Mutating a minibinder against SsrA-binding protein

The target was bacterial SsrA-binding protein: MPTLATNKRAHFDYELLDKFEAGLVLSGAETKSTKMGHISLKGSFVTIHDSELYLTNATISHYPYANFKIAYDPTRSRKLLVKKSEIKSLIGKLHVKGLTLVPLRVYTKRRLVKLEFAVARGKKAHDKRSDIAKKEDERTIQRTMKNQ

The starting design was an 87-residue minibinder: SEEYEEALKAILALQAGNDLKKNVKRLYRQIKKMGLKSKSARKIIKFLEKVMKKAPDVEDEEELVELVLDFEEFVVAELIEEERRRQ

A model of the two together, with the target as the first chain:
């Protein structure tokens, strides 16, 4: 299945190391919206809580069901399903200073929505200026928390 | 139809938590407590009981997600059909 969303600024903001795949735990409504391409990774990041990984601040548009009015938070955190063998390694890597987890793209595999994410290192301000010069025009995303 | 809207809210919240098996049990208790007696309610309860039976045996959490999605699709179809019959 084709890619449904990408984090196009990831390579600009981060040095990407290892890549991983996770299942994305979505409701049926969220799955429908995502498969229609109504998902954005802009400004999203991967967090860890209670030894589980979450995709945080990704936006999935509301999918209405007929006449039912349901409260919906389009940016709610969504659980990531990662192989048990990989979770320990990922937690260990997050204890290494300067490493983080960055969402890269969303796609489908059979019925499930998957997230590709990477272990990444934030770029120094000097490195970002060099990348900006090479890319000459593109500075549309102002969402790097590390660039404070 | 307020009762069915509460069931739908509970179903949409199923996958927000850390423990899908626990969330399915919570949903079952919520729906049973509502005391719904319609034909659609009986079908929903029977399907949910099947999910609860399978959930302990599922080792792959992604398989459990698929099972819950099947249930959600069933419930949405039943609620839409129930709404159409009353309109």
């Amino acid at each position: 299945m084709p890619t449904l969303a990408t984090n196009k600024r990831a390579h600009f903001d981060y040095e990407l190391l290892d890549k991983f795949e996770a299942g994305l735990v979505l409701s049926g409504a969220e799955t429908k919206s995502t498969k229609m391409g109504h998902i954005s990774l802009k400004g999203s990041f991967v967090t860890i809580h209670d030894s589980e990984l979450y995709l945080t601040n990704a936006t999935i548009s509301h999918y209405p069901y007929a006449n039912f009015k349901i409260a919906y938070d389009p940016t709610r955190s969504r659980k990531l399903l990662v192989k048990k063998s990989e979770i320990k390694s990922l937690i260990g890597k997050l204890h290494v200073k300067g490493l983080t987890l960055v969402p890269l793209r969303v796609y489908t595999k059979r019925r499930l929505v998957k997230l590709e994410f990477a272990v990444a290192r934030g770029k120094k301000a000097h490195d970002k200026r060099s990348d900006i010069a090479k890319k000459e025009d593109e500075r549309t995303i102002q969402r790097t928390m590390k660039n404070q | 139809s307020e009762e069915y809207e509460e069931a739908l809210k509970a179903i949409l919240a199923l996958q927000a938590g850390n423990d899908l098996k626990k969330n399915v049990k919570r949903l079952y208790r919520q729906i049973k407590k509502m005391g719904l007696k319609s034909k659609s309610a009986r079908k929903i309860i029977k399907f949910l009981e099947k999910v609860m039976k399978k959930a302990p045996d599922v080792e792959d959490e992604e398989e459990l997600v698929e099972l819950v999605l099947d249930f959600e699709e069933f419930v949405v179809a039943e609620l839409i059909e129930e709404e159409r019959r009353r309109q």

The site on the target combined strands carrying Lys79, Leu81, Leu112 and Lys114 with nearby Arg111, the stretch from Val25 to Thr31, and a loop bearing Tyr65, Phe68 and Ile70. The binder met it mainly through its first and fourth helices. Every structure and every gain, loss or tie described here was computed, not measured. Each round mutated the baseline, the best design up to that point, and was compared with it.

Round 1 introduced p.Leu8Arg/p.Glu62Asp. Binder Leu8 had rested on target Phe68 and Ile70, while binder Glu62 lay against target Leu81 and Leu112 and formed a salt bridge with Lys114. The variant was far inferior by the score, and no reliable complex emerged. Arginine may have been unwelcome on a hydrophobic patch, or aspartate too short to reach the lysine.

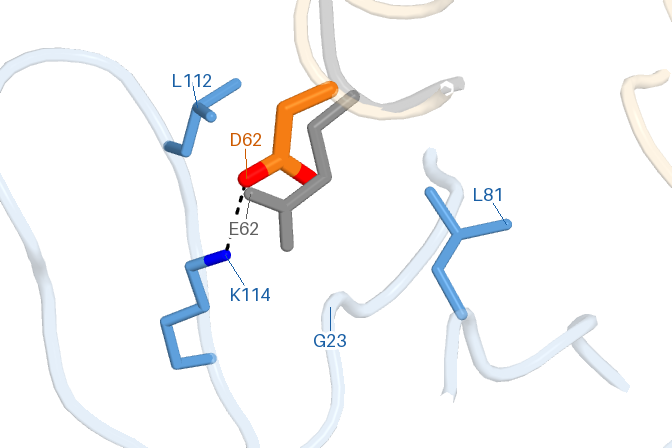
Binder p.Glu62Asp near target Leu81, Leu112 and Lys114, with the old side chain gray, the new one orange and target residues blue. Here and below, any dashes link polar atoms that lie close in one sampled model; some don't hold up in repeat predictions, and the text doesn't count them.

Round 2 combined p.Asp19Trp/p.Glu61Pro/p.Asp70Phe. Binder Asp19 had no stable partner, Glu61 paired with target Lys79 and touched Leu81, and binder Asp70 paired with target Arg111. The score put this design far below the baseline, with its placement uncertain. Two salt-bridging acids were gone and a proline had entered a helix, any of which could have contributed.

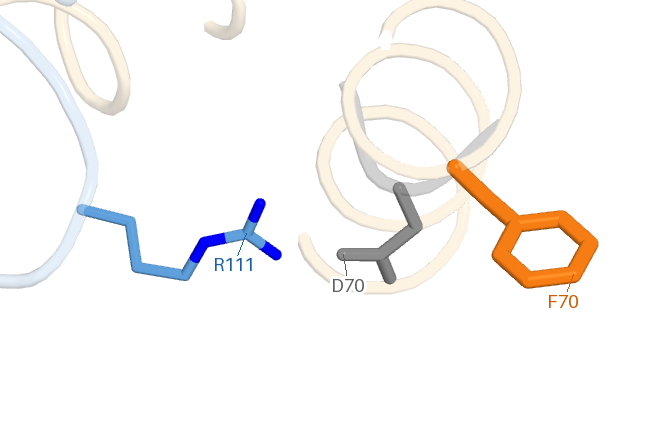
Binder p.Asp70Phe near target Arg111, overlaid on the baseline pose.

In round 3 came p.Glu5Met/p.Leu69Arg. Binder Glu5 had leaned on target Phe68, and Leu69 only grazed target residues 26 to 28, Thr31, Arg111 and Leu112. This pair was superior by the score and became the baseline. Met5 kept the Phe68 contact, while Arg69 packed against target Gly28 and Thr31 and hydrogen-bonded to the Arg111 backbone, despite the like charge. Binder Glu66 also gained a salt bridge to Arg111. Methionine plausibly suited the aromatic ring and arginine the exposed backbone, but neither was tested alone.

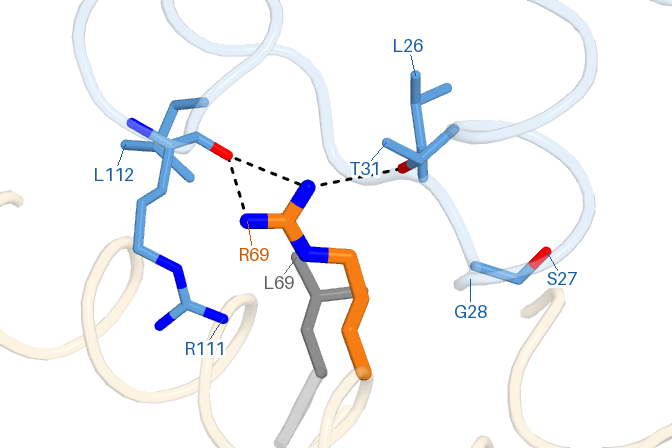
Binder p.Leu69Arg near target Gly28, Thr31 and Arg111.

Round 4 applied p.Lys9Asp/p.Glu72Tyr/p.Leu79Tyr. Binder Lys9 and Leu79 both touched target Phe68, and Glu72 hydrogen-bonded to target Tyr65 and the backbone of Gly28 and Ala29. The result was greatly inferior and had no dependable binding pose. A carboxylate accepts hydrogen bonds from backbone amides well, and a bulky tyrosine probably could not take over, although the changes around Phe68 may also have mattered.

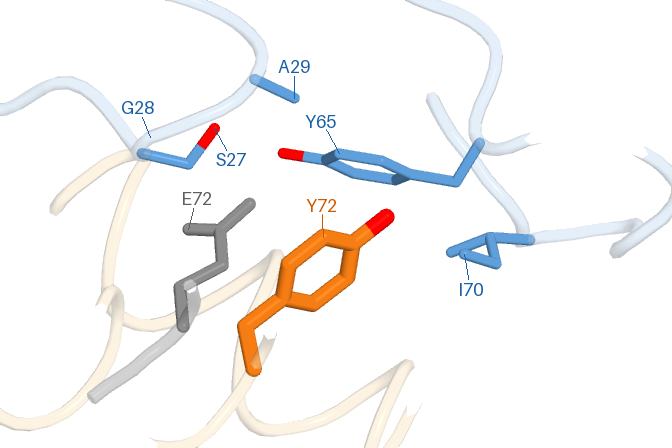
Binder p.Glu72Tyr near target Gly28, Ala29 and Tyr65, overlaid on the baseline pose.

Round 5 tested p.Asn18Gln. From its loop, binder Asn18 contacted target Tyr54, Arg78 and Lys79 and hydrogen-bonded to Arg76 and the backbone of Ser77 and Lys79. By the score, the mutant was inferior. Gln18 merely brushed target Glu52 and Lys79, suggesting that one extra methylene moved the amide out of the network it held in this baseline.

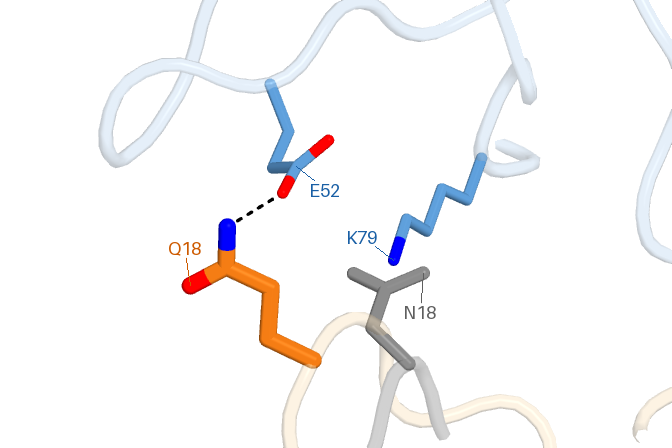
Binder p.Asn18Gln near target Glu52 and Lys79, with the old binder overlaid on the new pose.

Round 6 paired p.Lys9Arg/p.Val58Ile. Binder Lys9 sat against target Phe68, and Val58 against target Lys83. The score was essentially unchanged, so the baseline stood. Arg9 added a hydrogen bond to the Phe68 backbone and reached target Ile70, but Ile58 had no steady contact and binder Glu72 lost its bond to target Tyr65. Gains and losses may have canceled.

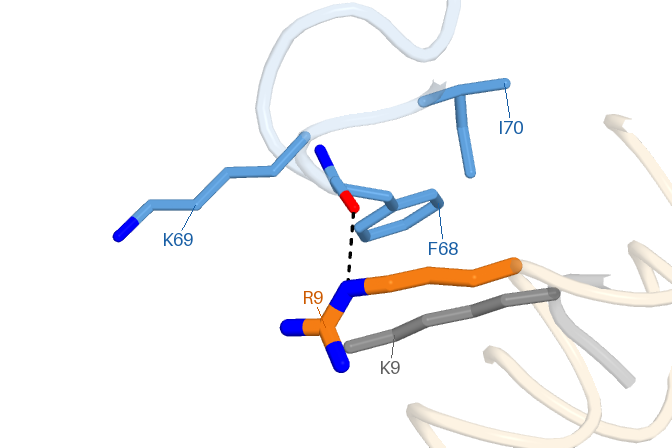
Binder p.Lys9Arg near target Phe68 and Ile70.

Round 7 brought p.Asp70Glu/p.Ile80Val/p.Glu83Trp. Binder Asp70 held its salt bridge to target Arg111, Ile80 skimmed target Phe68, and Glu83 packed against that ring. The combination proved far inferior by the score. Val80 now met Phe68, but Trp83 scarcely did, and Glu70 lost the bridge. Backbone hydrogen bonds made by binder Arg69 and Glu72 disappeared too. Keeping the charge at position 70 was apparently not enough to keep its pairing.

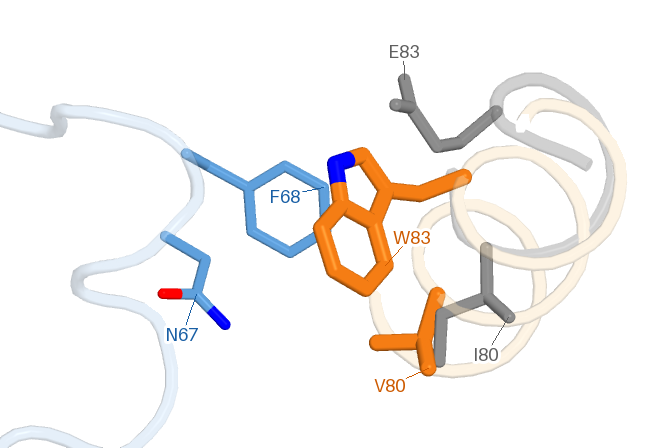
Binder p.Ile80Val/p.Glu83Trp near target Asn67 and Phe68.

Round 8 made p.Glu62Arg/p.Arg69Asn. Binder Glu62 had engaged target Leu112 and Lys114, and Arg69 target Gly28, Thr31 and the Arg111 backbone. Here the design was markedly inferior, and could not be placed on the target with confidence. Arg62 would have faced a lysine with like charge, and asparagine may have been too short for the contacts at 69.

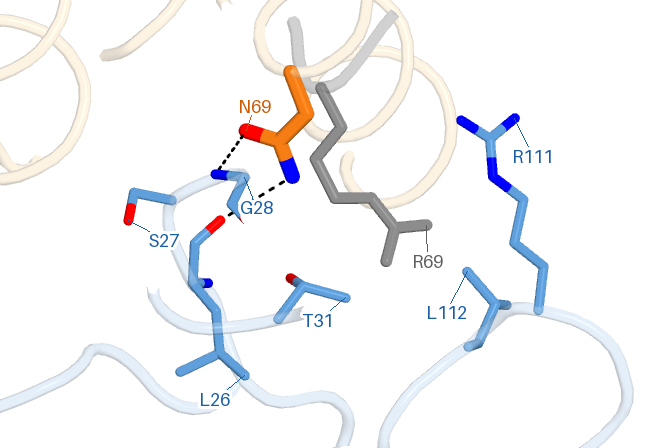
Binder p.Arg69Asn near target Gly28, Thr31 and Arg111.

Round 9 tried p.Ala13Val, where the binder's first helix lightly touched target Ile70 and Ala71. Mutant and baseline were comparable by the score, and alanine stayed. Valine made the same glancing contacts, so its added bulk seemed to find nothing to fill.

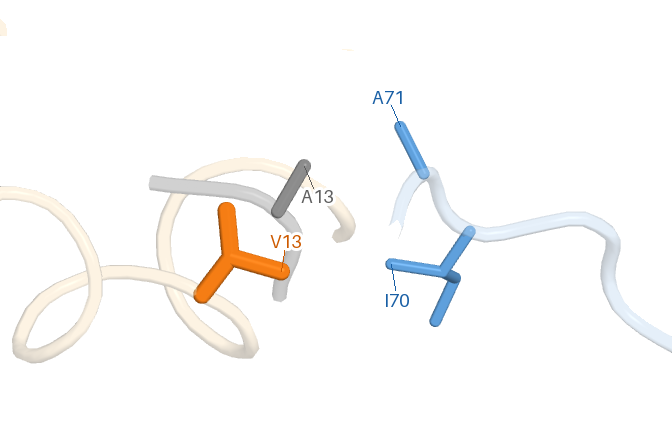
Binder p.Ala13Val near target Ile70 and Ala71.

Round 10 examined p.Glu61Ser, replacing a binder residue that bridged to target Lys79 and lay on Leu81. The score hardly moved, and the mutation was not kept. Ser61 barely reached Leu81, but neighboring binder Asp60 took over the salt bridge to Lys79, which probably made up for the loss.

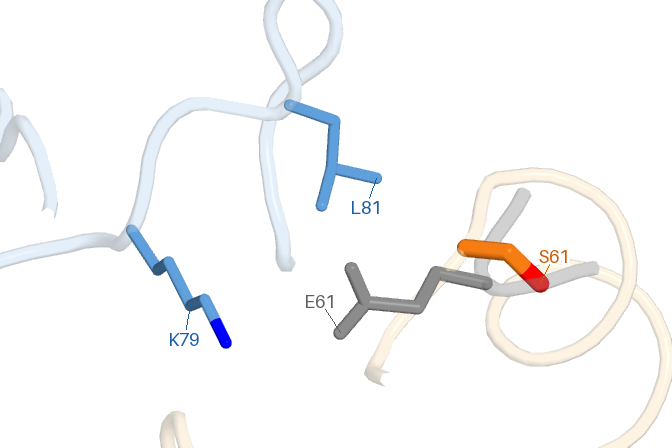
Binder p.Glu61Ser near target Lys79 and Leu81.

Round 11 grouped p.Arg69Glu/p.Glu72Tyr/p.Val76Pro in the fourth helix. Binder Arg69 and Glu72 had hydrogen-bonded to the target backbone, and Val76 rested on target Tyr65. The score ranked the variant as far inferior, and its pose was unresolved. Tyr72 had again accompanied a large drop, but the charge reversal and a helix-disrupting proline were also plausible causes.

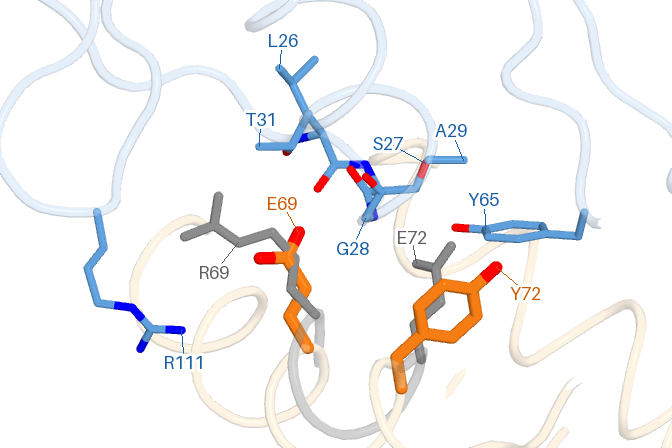
Binder p.Arg69Glu/p.Glu72Tyr near target Gly28, Ala29, Tyr65 and Arg111, overlaid on the baseline pose.

Round 12 turned to p.Val51Ile in the binder's third helix, where valine made no consistent target contact. The mutant was far superior by the score and was adopted as the baseline. Ile51 had no steady target contact either. Elsewhere, binder Leu8, Glu62 and Ile80 gained packing on target Ile70, Leu81 and Phe68 respectively, while binder Lys9 left Phe68 and Asn18 lost its hold on target Tyr54 and Arg76. The contacts did not readily explain so large a gain; better packing within the binder was one possibility.

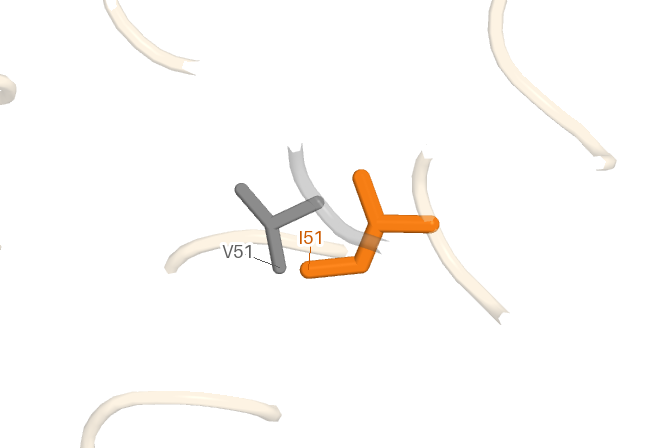
Binder p.Val51Ile, with no target residue close enough to draw.

Round 13 substituted p.Val65Arg at a binder position that packed against target Val25. This change left the design far inferior by the score. Arg65 still touched Val25 but brought its positive charge close to target Lys79, and binder Arg69 lost its contact with target Thr31 and its bond to the Arg111 backbone. A long cation seemed poorly suited to a hydrophobic spot bordered by lysine.

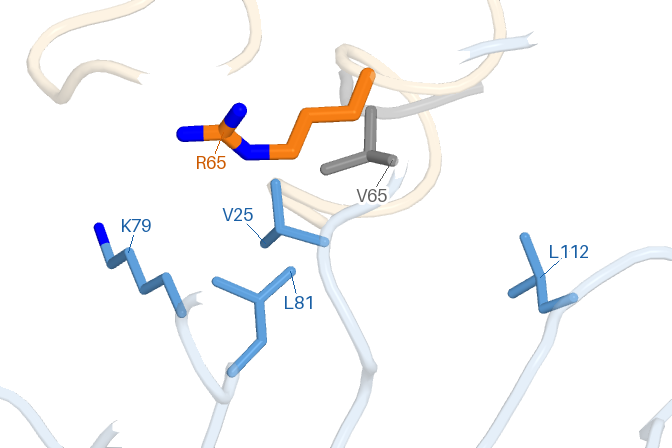
Binder p.Val65Arg near target Val25, Lys79, Leu81 and Leu112.

Round 14 assessed p.Asn18Thr. In this baseline, binder Asn18 only skirted target Asp50, Glu52, Tyr54 and Lys79. The outcome was a near tie, and the baseline was retained. Thr18 made similarly faint contacts. Unlike in round 5, there was no hydrogen-bond network to lose, which may explain the tolerance.

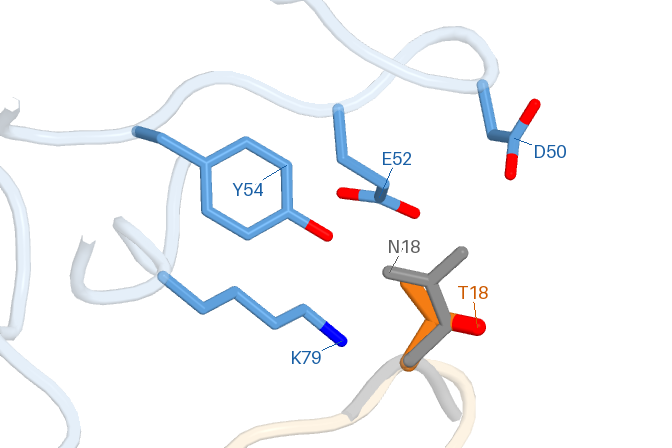
Binder p.Asn18Thr near target Asp50, Glu52, Tyr54 and Lys79.

Round 15 comprised p.Asn18His/p.Arg69Phe/p.Ile80Lys. Binder Asn18 was loosely engaged, Arg69 contacted target Ser27, Gly28, Thr31 and the Arg111 backbone, and Ile80 lay on target Phe68. By the score, the trio was substantially inferior. His18 met target Glu52 and made a backbone hydrogen bond with Lys79, while Lys80 hardly touched Phe68. Phe69 packed against target Ser27, Gly28, Arg111 and Leu112 without a hydrogen bond, and binder Glu66 lost its salt bridge to Arg111. Those polar losses may have outweighed the new packing.

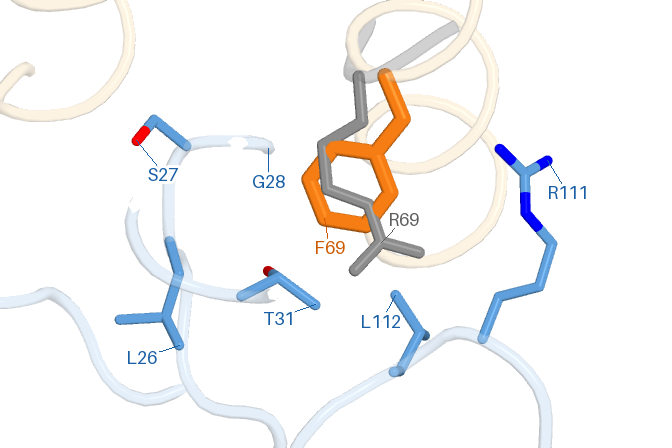
Binder p.Arg69Phe near target Ser27, Gly28, Arg111 and Leu112.

Round 16 comprised p.Asn18Pro/p.Asp60Glu/p.Arg69Gln. Binder Asn18 and Arg69 started from the same contacts as in round 15, with Arg69 close to the like charge of target Arg111, and Asp60 had no steady partner. The design emerged far superior by the score and replaced the baseline. Pro18 packed on target His49 and Tyr54, and Glu60 stayed unengaged. Gln69 lay against target Ser27 and Gly28 and hydrogen-bonded to Thr31 and the Leu26 backbone. Binder Val58 also gained target Leu81 and Val82. Glutamine may have supplied hydrogen bonds without repulsion, and proline a rigid surface for the aromatic rings, but their shares could not be separated.

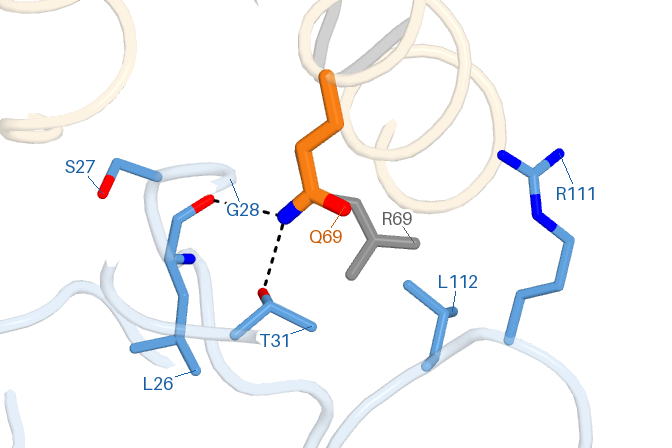
Binder p.Arg69Gln near target Leu26, Ser27, Gly28 and Thr31.

Round 17 tested p.Ile80Arg, where the binder's isoleucine packed on target Ala66 and Phe68. The two designs were about level by the score, so isoleucine remained. Arg80 only brushed target Tyr65, Ala66 and Phe68, while binder Glu62 regained target Leu81. Packing at this edge of the interface appeared dispensable.

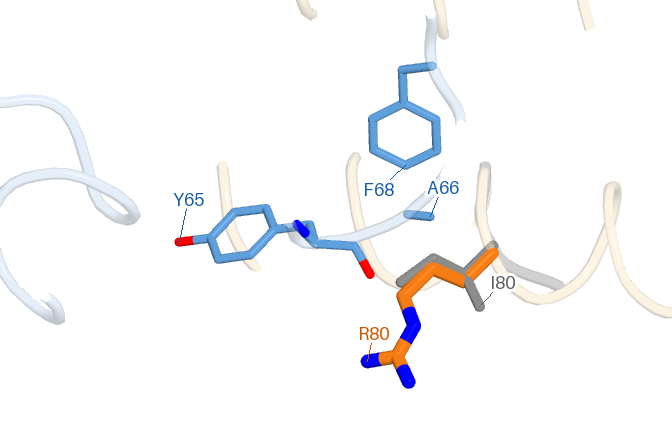
Binder p.Ile80Arg near target Tyr65, Ala66 and Phe68.

The best design overall came from round 16 and carried p.Glu5Met/p.Asn18Pro/p.Val51Ile/p.Asp60Glu/p.Leu69Gln. It was far superior to the start by the score, with a confidently predicted interface. Its sequence was: SEEYMEALKAILALQAGPDLKKNVKRLYRQIKKMGLKSKSARKIIKFLEKIMKKAPDVEEEEELVELVQDFEEFVVAELIEEERRRQ

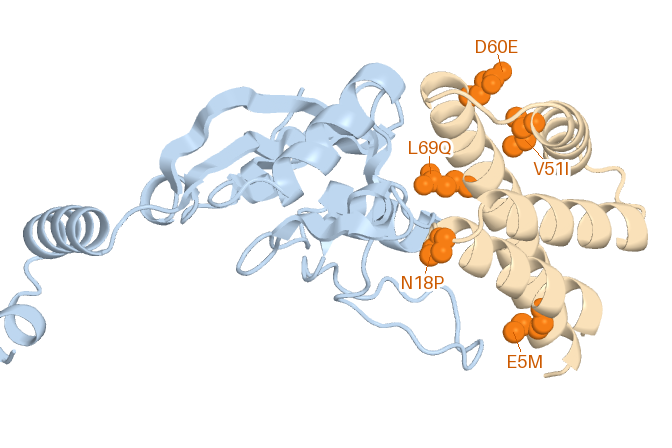
The whole final complex, with the target pale blue, the binder pale orange and side chains that differ from the start as orange spheres.

The predictions favored a binder that covered the target's aromatic loop with hydrophobic side chains: Met5, Leu8 and Leu12 on target Ile70, and Val76 and Leu79 on target Phe68. They also favored acids facing the target's basic residues, with binder Glu62 at Lys114, Asp70 at Arg111, and Glu61 or a neighboring acid at Lys79. Between these regions, the preferred design used a compact hydrophobe at 65 against target Val25 and Leu112, and hydrogen-bonding Gln69 and Glu72 along target residues 26 to 31. It placed Pro18 on target His49 and Tyr54, and away from the interface the predictions clearly preferred isoleucine to valine at 51.

Binder positions 13 and 80 tolerated their single substitutions. The clearest thing to avoid was arginine at binder position 65, near target Lys79. On weaker evidence, from combined mutations only, the predictions also argued against prolines in the fourth helix, aromatic residues at 69 or 72, and replacing the acids at 62 and 70, even with other acids.